# Side-chain changes in a nanobody against a Prevotella thioesterase domain-containing protein

The target is a thioesterase domain-containing protein from Prevotella.

Target sequence: MDSKHIINPWKEVEGYDCFGCSPDNPLGLHMEFQEEGEDIVCHWHPQAHFQGWVNTMHGGILSTLCDETAGWVVFRKLQTTGVTTRLDVHYKKPVMTTDDTITIRGHVIGQKRNLVTVAVTIQNQCGDTCVTCEATYYTFPPEKAREMGFTHCRVEGE

Starting nanobody (VHH) binder, numbered sequentially along the chain: QVQLQESGGGLVQPGGSLRLSCSASGSNFSIMEAGWYRQALGKQRELVANIYIFGFTSYIDSVKGRFTISRDNAKNMVYLQMNSLKPEDTAVYFCNAEVLSTGRRLELYDYWGQGTQVTVSS

Modelled complex:
């Protein structure tokens, strides 16, 4: 067994209504995450109302999927929060709104001081790499993350 | 590259006030964290207060309630309002900033100003 559900660390935080991961945001993406070794993984279903070009996922939504996944890599692997400073997104193949489950997968590829670089990919059901992203985060010290409502990010059974 | 310039130091009587300013100049940067440090004669430089890009602040205990750090991102300015000054606040005050270079390569750099003298004496 090598996939573990990550418990959402933000659910009890006042004002939490994240577009990416809040289950209660009616306009949100409702992303949920699992830990698979060094990877943070989201299995996600495209929907027609996220289109850009007809039947095609909007590039901005795909970028949001990458950004959110990178944030959860920071939450889980570094046990803190941060701010996105750069997203370098490459769109290699279309993701269709009619595709079944897509997989967004991220892991840390570098860290220098408080700058963390996360590699993110989006693969379709056929295993094609449709999007690649390098996300760069500036991370806060743990005491400041606590002031923002973050305490810890655990997986089930911890 | 980024340059930091302090101003606002001087001589003041106990109970007085001073406002220190730190101006950051350069291109293609963001101040992720800025702080005021002080160094009294014969002592090591100590952090007094700092402020992060979203406005979170910290203060050492001896200045809480008397000093306020703030920033103006549009002008790239960082301020330290010092009220109810005491002789033990006498020091050279240095502006420090952790700056993200936002050009082709993202990298963090630390910059220091030259310092401004604050003297509190009766």
């Amino acid at each position: 067994m090598d996939s573990k559900h990550i418990i959402n660390p933000w659910k009890e935080v006042e004002g939490y209504d994240c577009f990416g991961c809040s289950p209660d945001n009616p306009l949100g993406l409702h992303m949920e995450f699992q830990e698979e070794g060094e990877d943070i993984v989201c299995h996600w279903h495209p929907q027609a109302h996220f289109q850009g070009w007809v039947n095609t996922m909007h590039g901005g939504i795909l970028s949001t999927l990458c950004d959110e996944t990178a944030g959860w890599v920071v939450f889980r692997k570094l046990q803190t929060t941060g701010v996105t400073t750069r997203l370098d997104v490459h769109y290699k193949k279309p993701v269709m709104t009619t595709d079944d489950t897509i997989t967004i997968r991220g892991h840390v590829i570098g860290q220098k001081r408080n700058l963390v670089t996360v590699a993110v990919t989006i693969q379709n059901q056929c295993g094609d790499t449709c999007v690649t992203c390098e996300a760069t985060y500036y991370t806060f010290p743990p005491e400041k993350a606590r002031e923002m409502g973050f305490t810890h990010c655990r997986v089930e059974g911890e | 590259q980024v340059q930091l310039q302090e101003s606002g130091g001087g001589l003041v009587q106990p109970g007085g006030s001073l406002r220190l300013s730190c101006s950051a100049s350069g291109s293609n940067f963001s101040i992720m964290e800025a702080g005021w440090y002080r160094q009294a004669l014969g002592k090591q430089r100590e952090l007094v207060a700092n402020i992060y890009i979203f406005g979170f602040t910290s203060y050492i205990d001896s200045v809480k309630g008397r000093f306020t750090i703030s920033r103006d991102n549009a002008k790239n300015m960082v301020y330290l309002q010092m009220n109810s000054l005491k002789p033990e606040d006498t020091a050279v005050y240095f502006c420090n900033a952790e700056v993200l270079s936002t050009g082709r390569r993202l990298e963090l750099y630390d910059y220091w100003g030259q310092g401004t003298q604050v003297t509190v004496s009766s």

All structures and effects on binding are computational predictions, and none is an experimental measurement.

## Round 1: S58Q

The starting design serves as the first reference, the best design so far. In its CDR2, S58 forms a hydrogen bond with target K144, and S58Q lengthens this polar side chain. In terms of predicted binding, the change makes the binder inferior to the reference, and it is dropped.

Q58 rests against K144 without the hydrogen bond. Glutamine can accept such a bond, but its extra length probably carries the polar group past the spot that serine reaches.

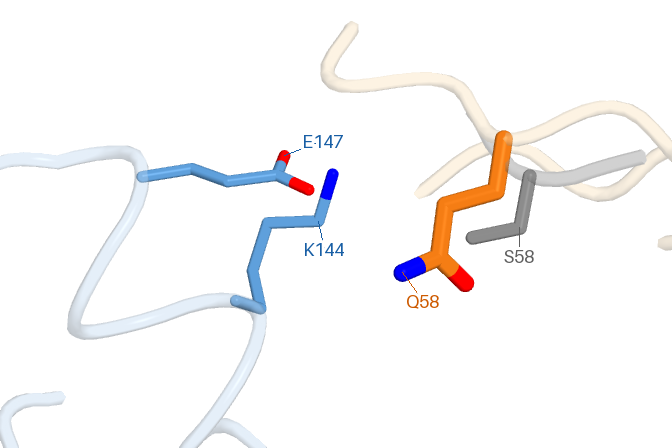
S58Q is shown with target K144 and E147, with the old side chain in gray, the new one in orange and target residues in blue. Only one of the repeated predictions is pictured each time, with dashes for its possible hydrogen bonds; some don't hold up in repeat predictions, and the text doesn't count them.

## Round 2: F56Q

F56Q replaces a CDR2 ring that lies against M148 in a target helix. The change leaves the binder's modelled hold on the target about as it was, and the reference stays.

Q56 only grazes target F140, K144 and M148. Trading a hydrophobic contact for these light ones has no evident cost, which suggests that the ring contributes little.

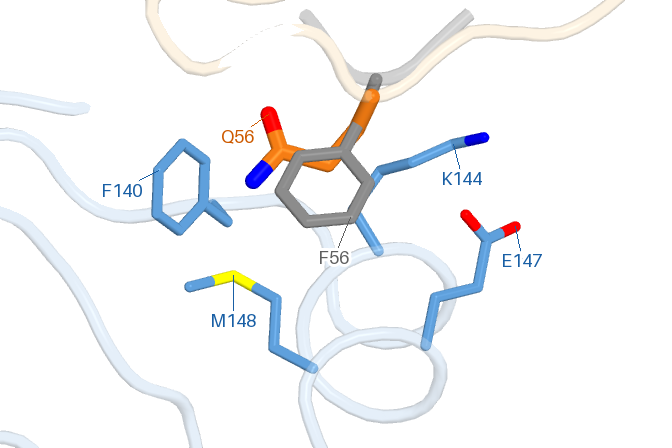
F56Q is shown with target F140, K144, E147 and M148.

## Round 3: Y52W

Y52W enlarges a CDR2 aromatic residue that sits against target F140, P141 and K144. The change seems roughly neutral for predicted binding and is not kept.

W52 meets the same residues. The target's phenyl ring, proline ring and lysine stem appear to accept either flat side chain, with no reward for extra size.

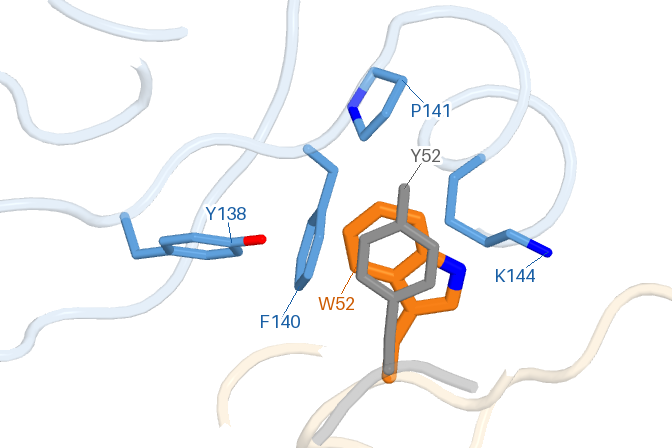
Y52W is shown with target Y138, F140, P141 and K144.

## Round 4: S58W+G103L+L108T

Binder S58 hydrogen-bonds to target K144. In CDR3, the backbone of G103 bonds to target R86, and L108 nestles among target R113, N114, L115 and Y138. In terms of computed binding, S58W+G103L+L108T is a large step backward from the reference and is discarded.

The pose shifts. W58 lies against target E143, K144 and E147, L103 has no stable partner, and T108 retains only L115. Binder E33 gains hydrogen bonds to target N114 and Y138, and binder Y52 reaches Y138, but binder E98 loses that tyrosine and F56 leaves target M148. Lost hydrogen bonds and the reduced nonpolar surface at position 108 may all contribute, and their effects cannot be separated.

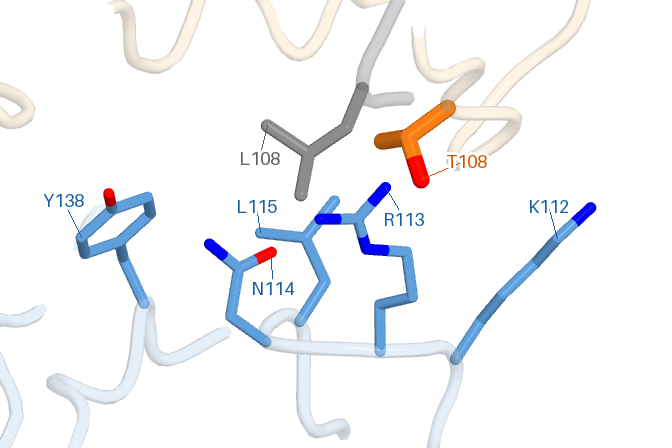
L108T is shown with target K112, R113, N114, L115 and Y138.

## Round 5: M32V+S58W+D110M

M32 in CDR1 contacts target Y138, S58 bonds to target K144, and D110 in CDR3 forms a salt bridge with target R113. For predicted binding, M32V+S58W+D110M makes the binder far inferior to the reference, which is retained.

The variant cannot be placed reliably on the target, so its contacts are unknown. Valine has less reach than methionine, tryptophan is much bulkier than serine, and methionine lacks the charge to pair with arginine. Any of these differences could be responsible.

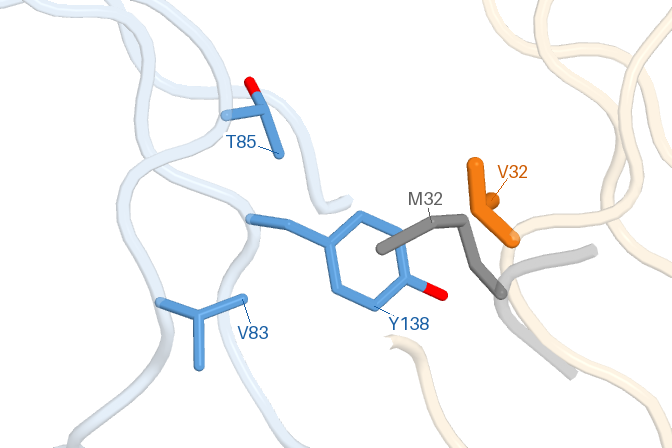
M32V is shown with target V83, T85 and Y138.

## Round 6: E33K+T102L+R104E

E33 in CDR1 lightly brushes target Y138, while T102 and R104 in CDR3 both bond to target R86 through their backbones. E33K+T102L+R104E leaves the predicted hold on the target tighter, and this variant becomes the reference.

K33 still only brushes Y138. L102 loses its hydrogen bond and skims R86, E104 keeps its backbone bond, and binder Y52 gains contact with Y138. Replacing a positive charge with a negative one near R86 plausibly improves the electrostatics, although no salt bridge appears and none of the changes is tested alone.

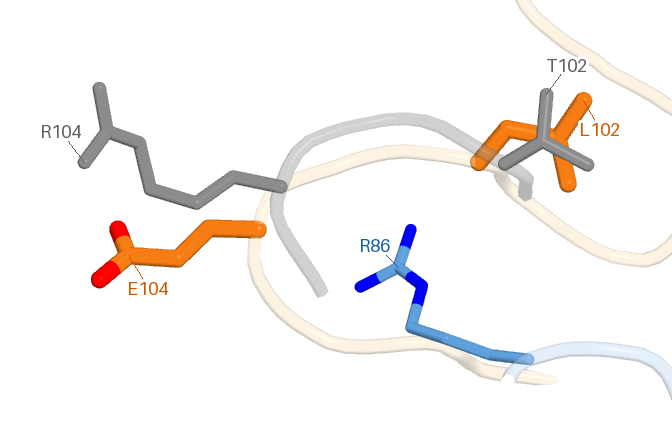
R104E and T102L are shown with target R86.

## Round 7: E98G

E98G removes a CDR3 side chain that forms a salt bridge with target R113 and both hydrogen-bonds to and lies against target Y138. The change appears to hurt modelled binding severely and is not carried forward.

G98 makes no lasting contact, and a new contact between binder F56 and target F140 does not compensate. This single change marks E98 as a likely anchor, with a carboxylate that serves both the arginine and the tyrosine. Glycine may also make the base of the loop more flexible.

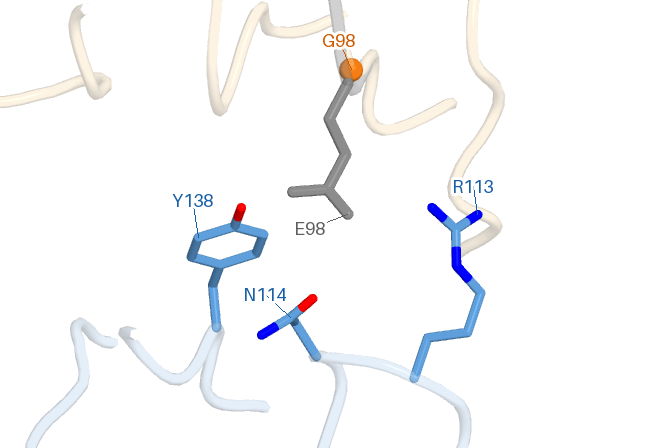
E98G is shown with target R113, N114 and Y138.

## Round 8: F56V+L106P

Binder F56 rests on target M148, and L106 in CDR3 lies across R86 and T136 in the target's strands. For expected binding, F56V+L106P is a step backward, so the round 6 design remains the reference.

V56 contacts target K144 instead, while P106 is only in faint contact with target R86 and L115. Because position 56 tolerates losing its ring in round 2, L106P is the likelier cause, though it is not isolated. Proline has less reach than leucine and constrains the backbone.

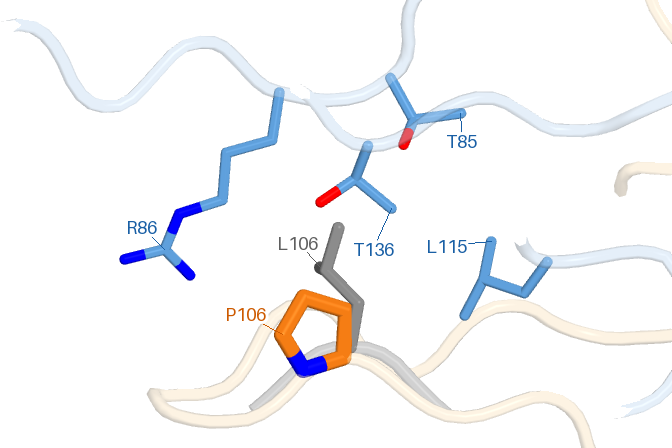
L106P is shown with target T85, R86, L115 and T136.

## Round 9: F54Y+L100K+L106S

F54 in CDR2 contacts target V83. In CDR3, L100 sits on target T85 and L115, and L106 on target R86 and T136. In predicted binding, F54Y+L100K+L106S makes the binder far inferior to the reference and is set aside.

Y54 keeps V83, but K100 retains only T85, and S106 merely grazes L115. Binder E104 also loses its backbone bond to R86. The leucines probably cover the strand surface and steady the loop in a way that a charged lysine and a small serine cannot. A cost from the added hydroxyl at position 54 is also possible.

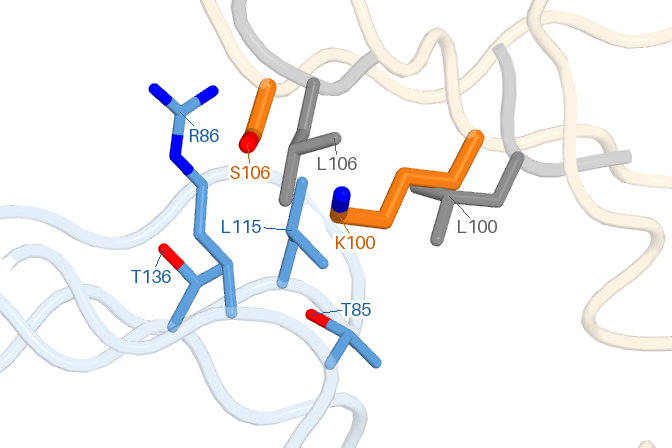
L100K and L106S are shown with target T85, R86, L115 and T136.

## Round 10: L100N+L102I

Binder L100 contacts target T85 and L115, while L102 has only a marginal contact with target R86. L100N+L102I leaves the computed hold looser than that of the reference, and neither change is kept.

N100 just brushes L115, and I102 has no consistent contact. Binder G103, E104 and L106 all lose their interactions with R86. Binder R105 gains a salt bridge with target D88 but comes close to the like-charged R86, and binder F56 picks up target F140. Poorer nonpolar packing at position 100, a β-branched residue at 102, or both may displace this stretch of CDR3.

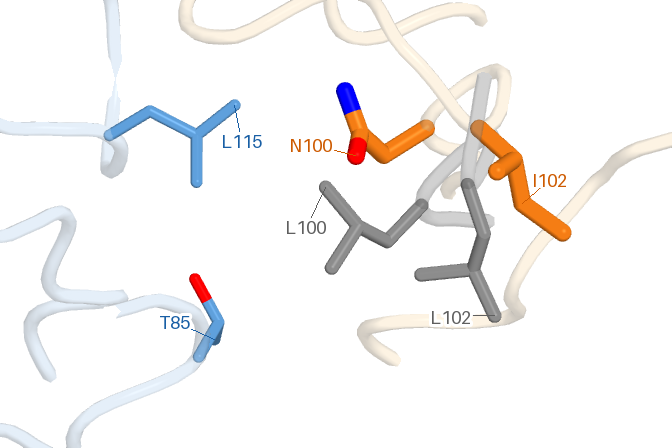
L100N and L102I are shown with target T85 and L115.

## Round 11: Y52R+L108N

Binder Y52 lies against target Y138, F140, P141 and K144. Binder L108 contacts target R113, N114, L115 and Y138, and its backbone bonds to R113. Y52R+L108N seems to hurt predicted binding greatly, and the reference is unchanged.

No dependable binding arrangement emerges. Both changes put strongly polar groups at packing positions, and each could add a positive charge or an unsatisfied amide to the interface: arginine near target K144, and asparagine near target L115. These explanations are plausible but unresolved.

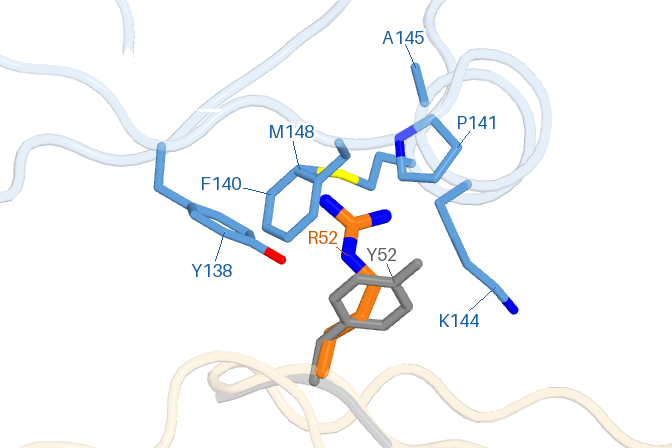
Y52R is shown with target Y138, F140, P141, K144, A145 and M148, with the variant laid onto the earlier design's pose.

## Round 12: S30R+F56Q

S30 in CDR1 has no regular contact with the target, and binder F56 rests on target M148. In terms of modelled binding, S30R+F56Q is an improvement and becomes the new reference.

R30 lightly touches target T84 and T85, and Q56 skims target F140, K144, E147 and M148. Binder F54 gains target F140, E98 adds packing against target R113, and L102 forms a backbone bond to target R86, while binder Y52 leaves target Y138. F56Q alone is about neutral in round 2, which hints at a role for S30R, but the background now differs. The gain may come from small adjustments across the interface, since the new side chains make only light contacts.

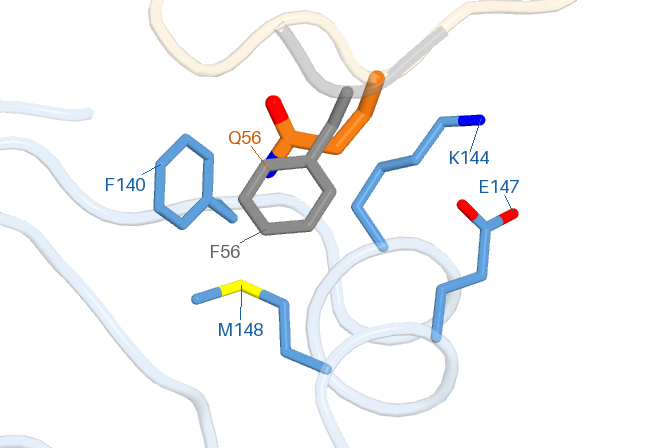
F56Q is shown with target F140, K144, E147 and M148.

## Round 13: L100M+G103D+E107W

Binder L100 sits on target T85 and L115, and the G103 backbone bonds to target R86. E107 in CDR3 only brushes target K112 and L115 in this reference. For computed binding, L100M+G103D+E107W makes the binder far inferior, and the round 12 design stands.

M100 preserves the leucine's contacts and W107 lies against K112, but D103 has no stable partner. Binder L106 moves from target T85 and R86 to L115, and F54 loses target F140. Binder R105 gains a salt bridge with target E134, and Y52 regains target Y138. As in round 4, replacing G103 coincides with losing its backbone bond, so the loop may need glycine's conformational freedom. The other changes could share the cost.

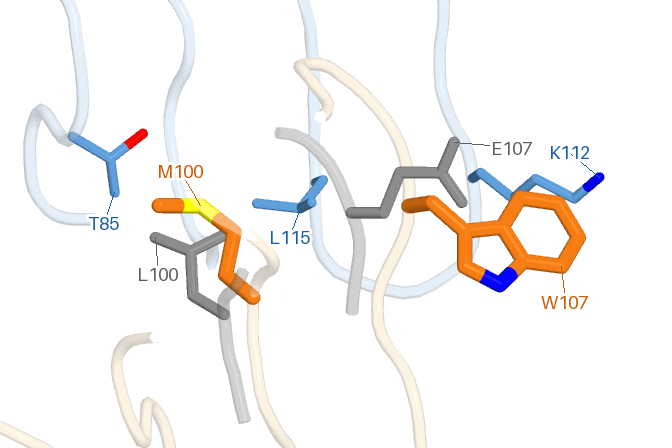
L100M and E107W are shown with target T85, K112 and L115.

## Round 14: F54L

F54L substitutes an aliphatic side chain for the CDR2 ring that contacts target V83 and F140. The change leaves the predicted hold tighter and is carried forward as the reference.

L54 keeps both partners, and binder Q56 now sits more fully against F140. The smaller, still hydrophobic leucine probably fits this patch more comfortably and lets its neighbor settle closer.

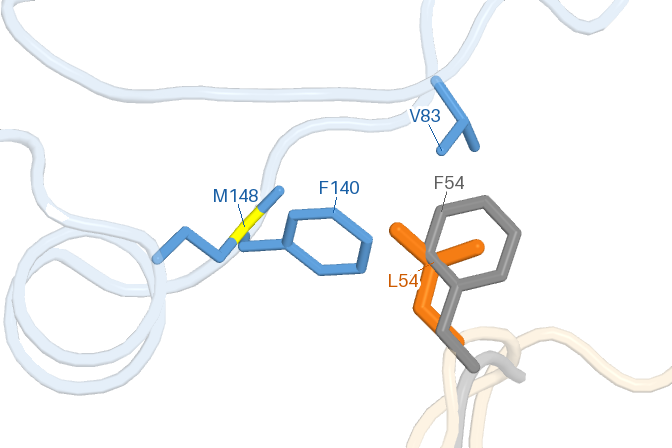
F54L is shown with target V83, F140 and M148.

## Round 15: L100P+L106V

Binder L100 covers target T85 and L115, and L106 covers target R86 and T136. L100P+L106V appears to hurt predicted binding and is not adopted.

P100 has no persistent contact, whereas V106 keeps both partners and adds L115. Binder M32 gains target T85, but L102 loses its backbone bond to R86, and E107 loses the salt bridge it makes with target K112 in this reference. The contacts point more toward the proline, which may both vacate the nonpolar patch and bend the loop, although neither change is isolated.

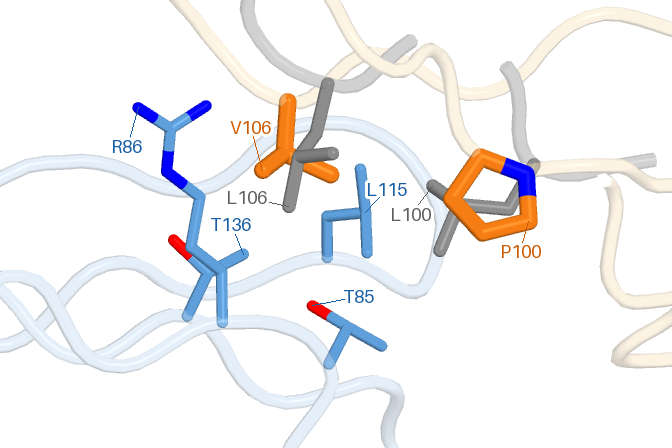
L106V and L100P are shown with target T85, R86, L115 and T136.

## The best design and what the target favors

The best design is that of round 14, which carries S30R+E33K+F54L+F56Q+T102L+R104E. Its predicted binding is far better than that of the starting design, and its interface is modelled with confidence.

Final binder sequence: QVQLQESGGGLVQPGGSLRLSCSASGSNFRIMKAGWYRQALGKQRELVANIYILGQTSYIDSVKGRFTISRDNAKNMVYLQMNSLKPEDTAVYFCNAEVLSLGERLELYDYWGQGTQVTVSS

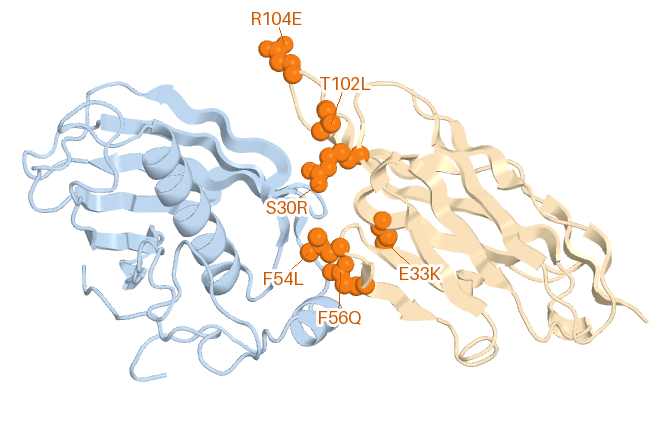
The final complex is shown with the target in pale blue, the binder in pale orange and the side chains that differ from the start as orange spheres.

The predictions favor an interface carried largely by CDR3. The clearest requirement is glutamate at binder position 98, engaging target R113 and Y138. Binder E107 and D110 add salt bridges with target K112 and R113. The backbone of binder residues 102 to 104 bonds to target R86, with glycine at 103 and, in the better designs, glutamate at 104. Leucines at binder positions 100, 106 and 108 cover the surface around target T85, L115, T136 and Y138, and binder M32 also meets Y138. Apart from E98, the evidence for these preferences comes from combined changes and modelled contacts.

In CDR2, the predictions favor an aromatic residue at position 52 against target F140 and P141, leucine over phenylalanine at 54 against target V83 and F140, and a small serine at 58 to bond with target K144. Position 56 accepts glutamine in place of its ring. They argue against removing the E98 carboxylate or enlarging S58 and, less directly, against replacing G103 or putting polar residues or proline in place of the packing leucines of CDR3.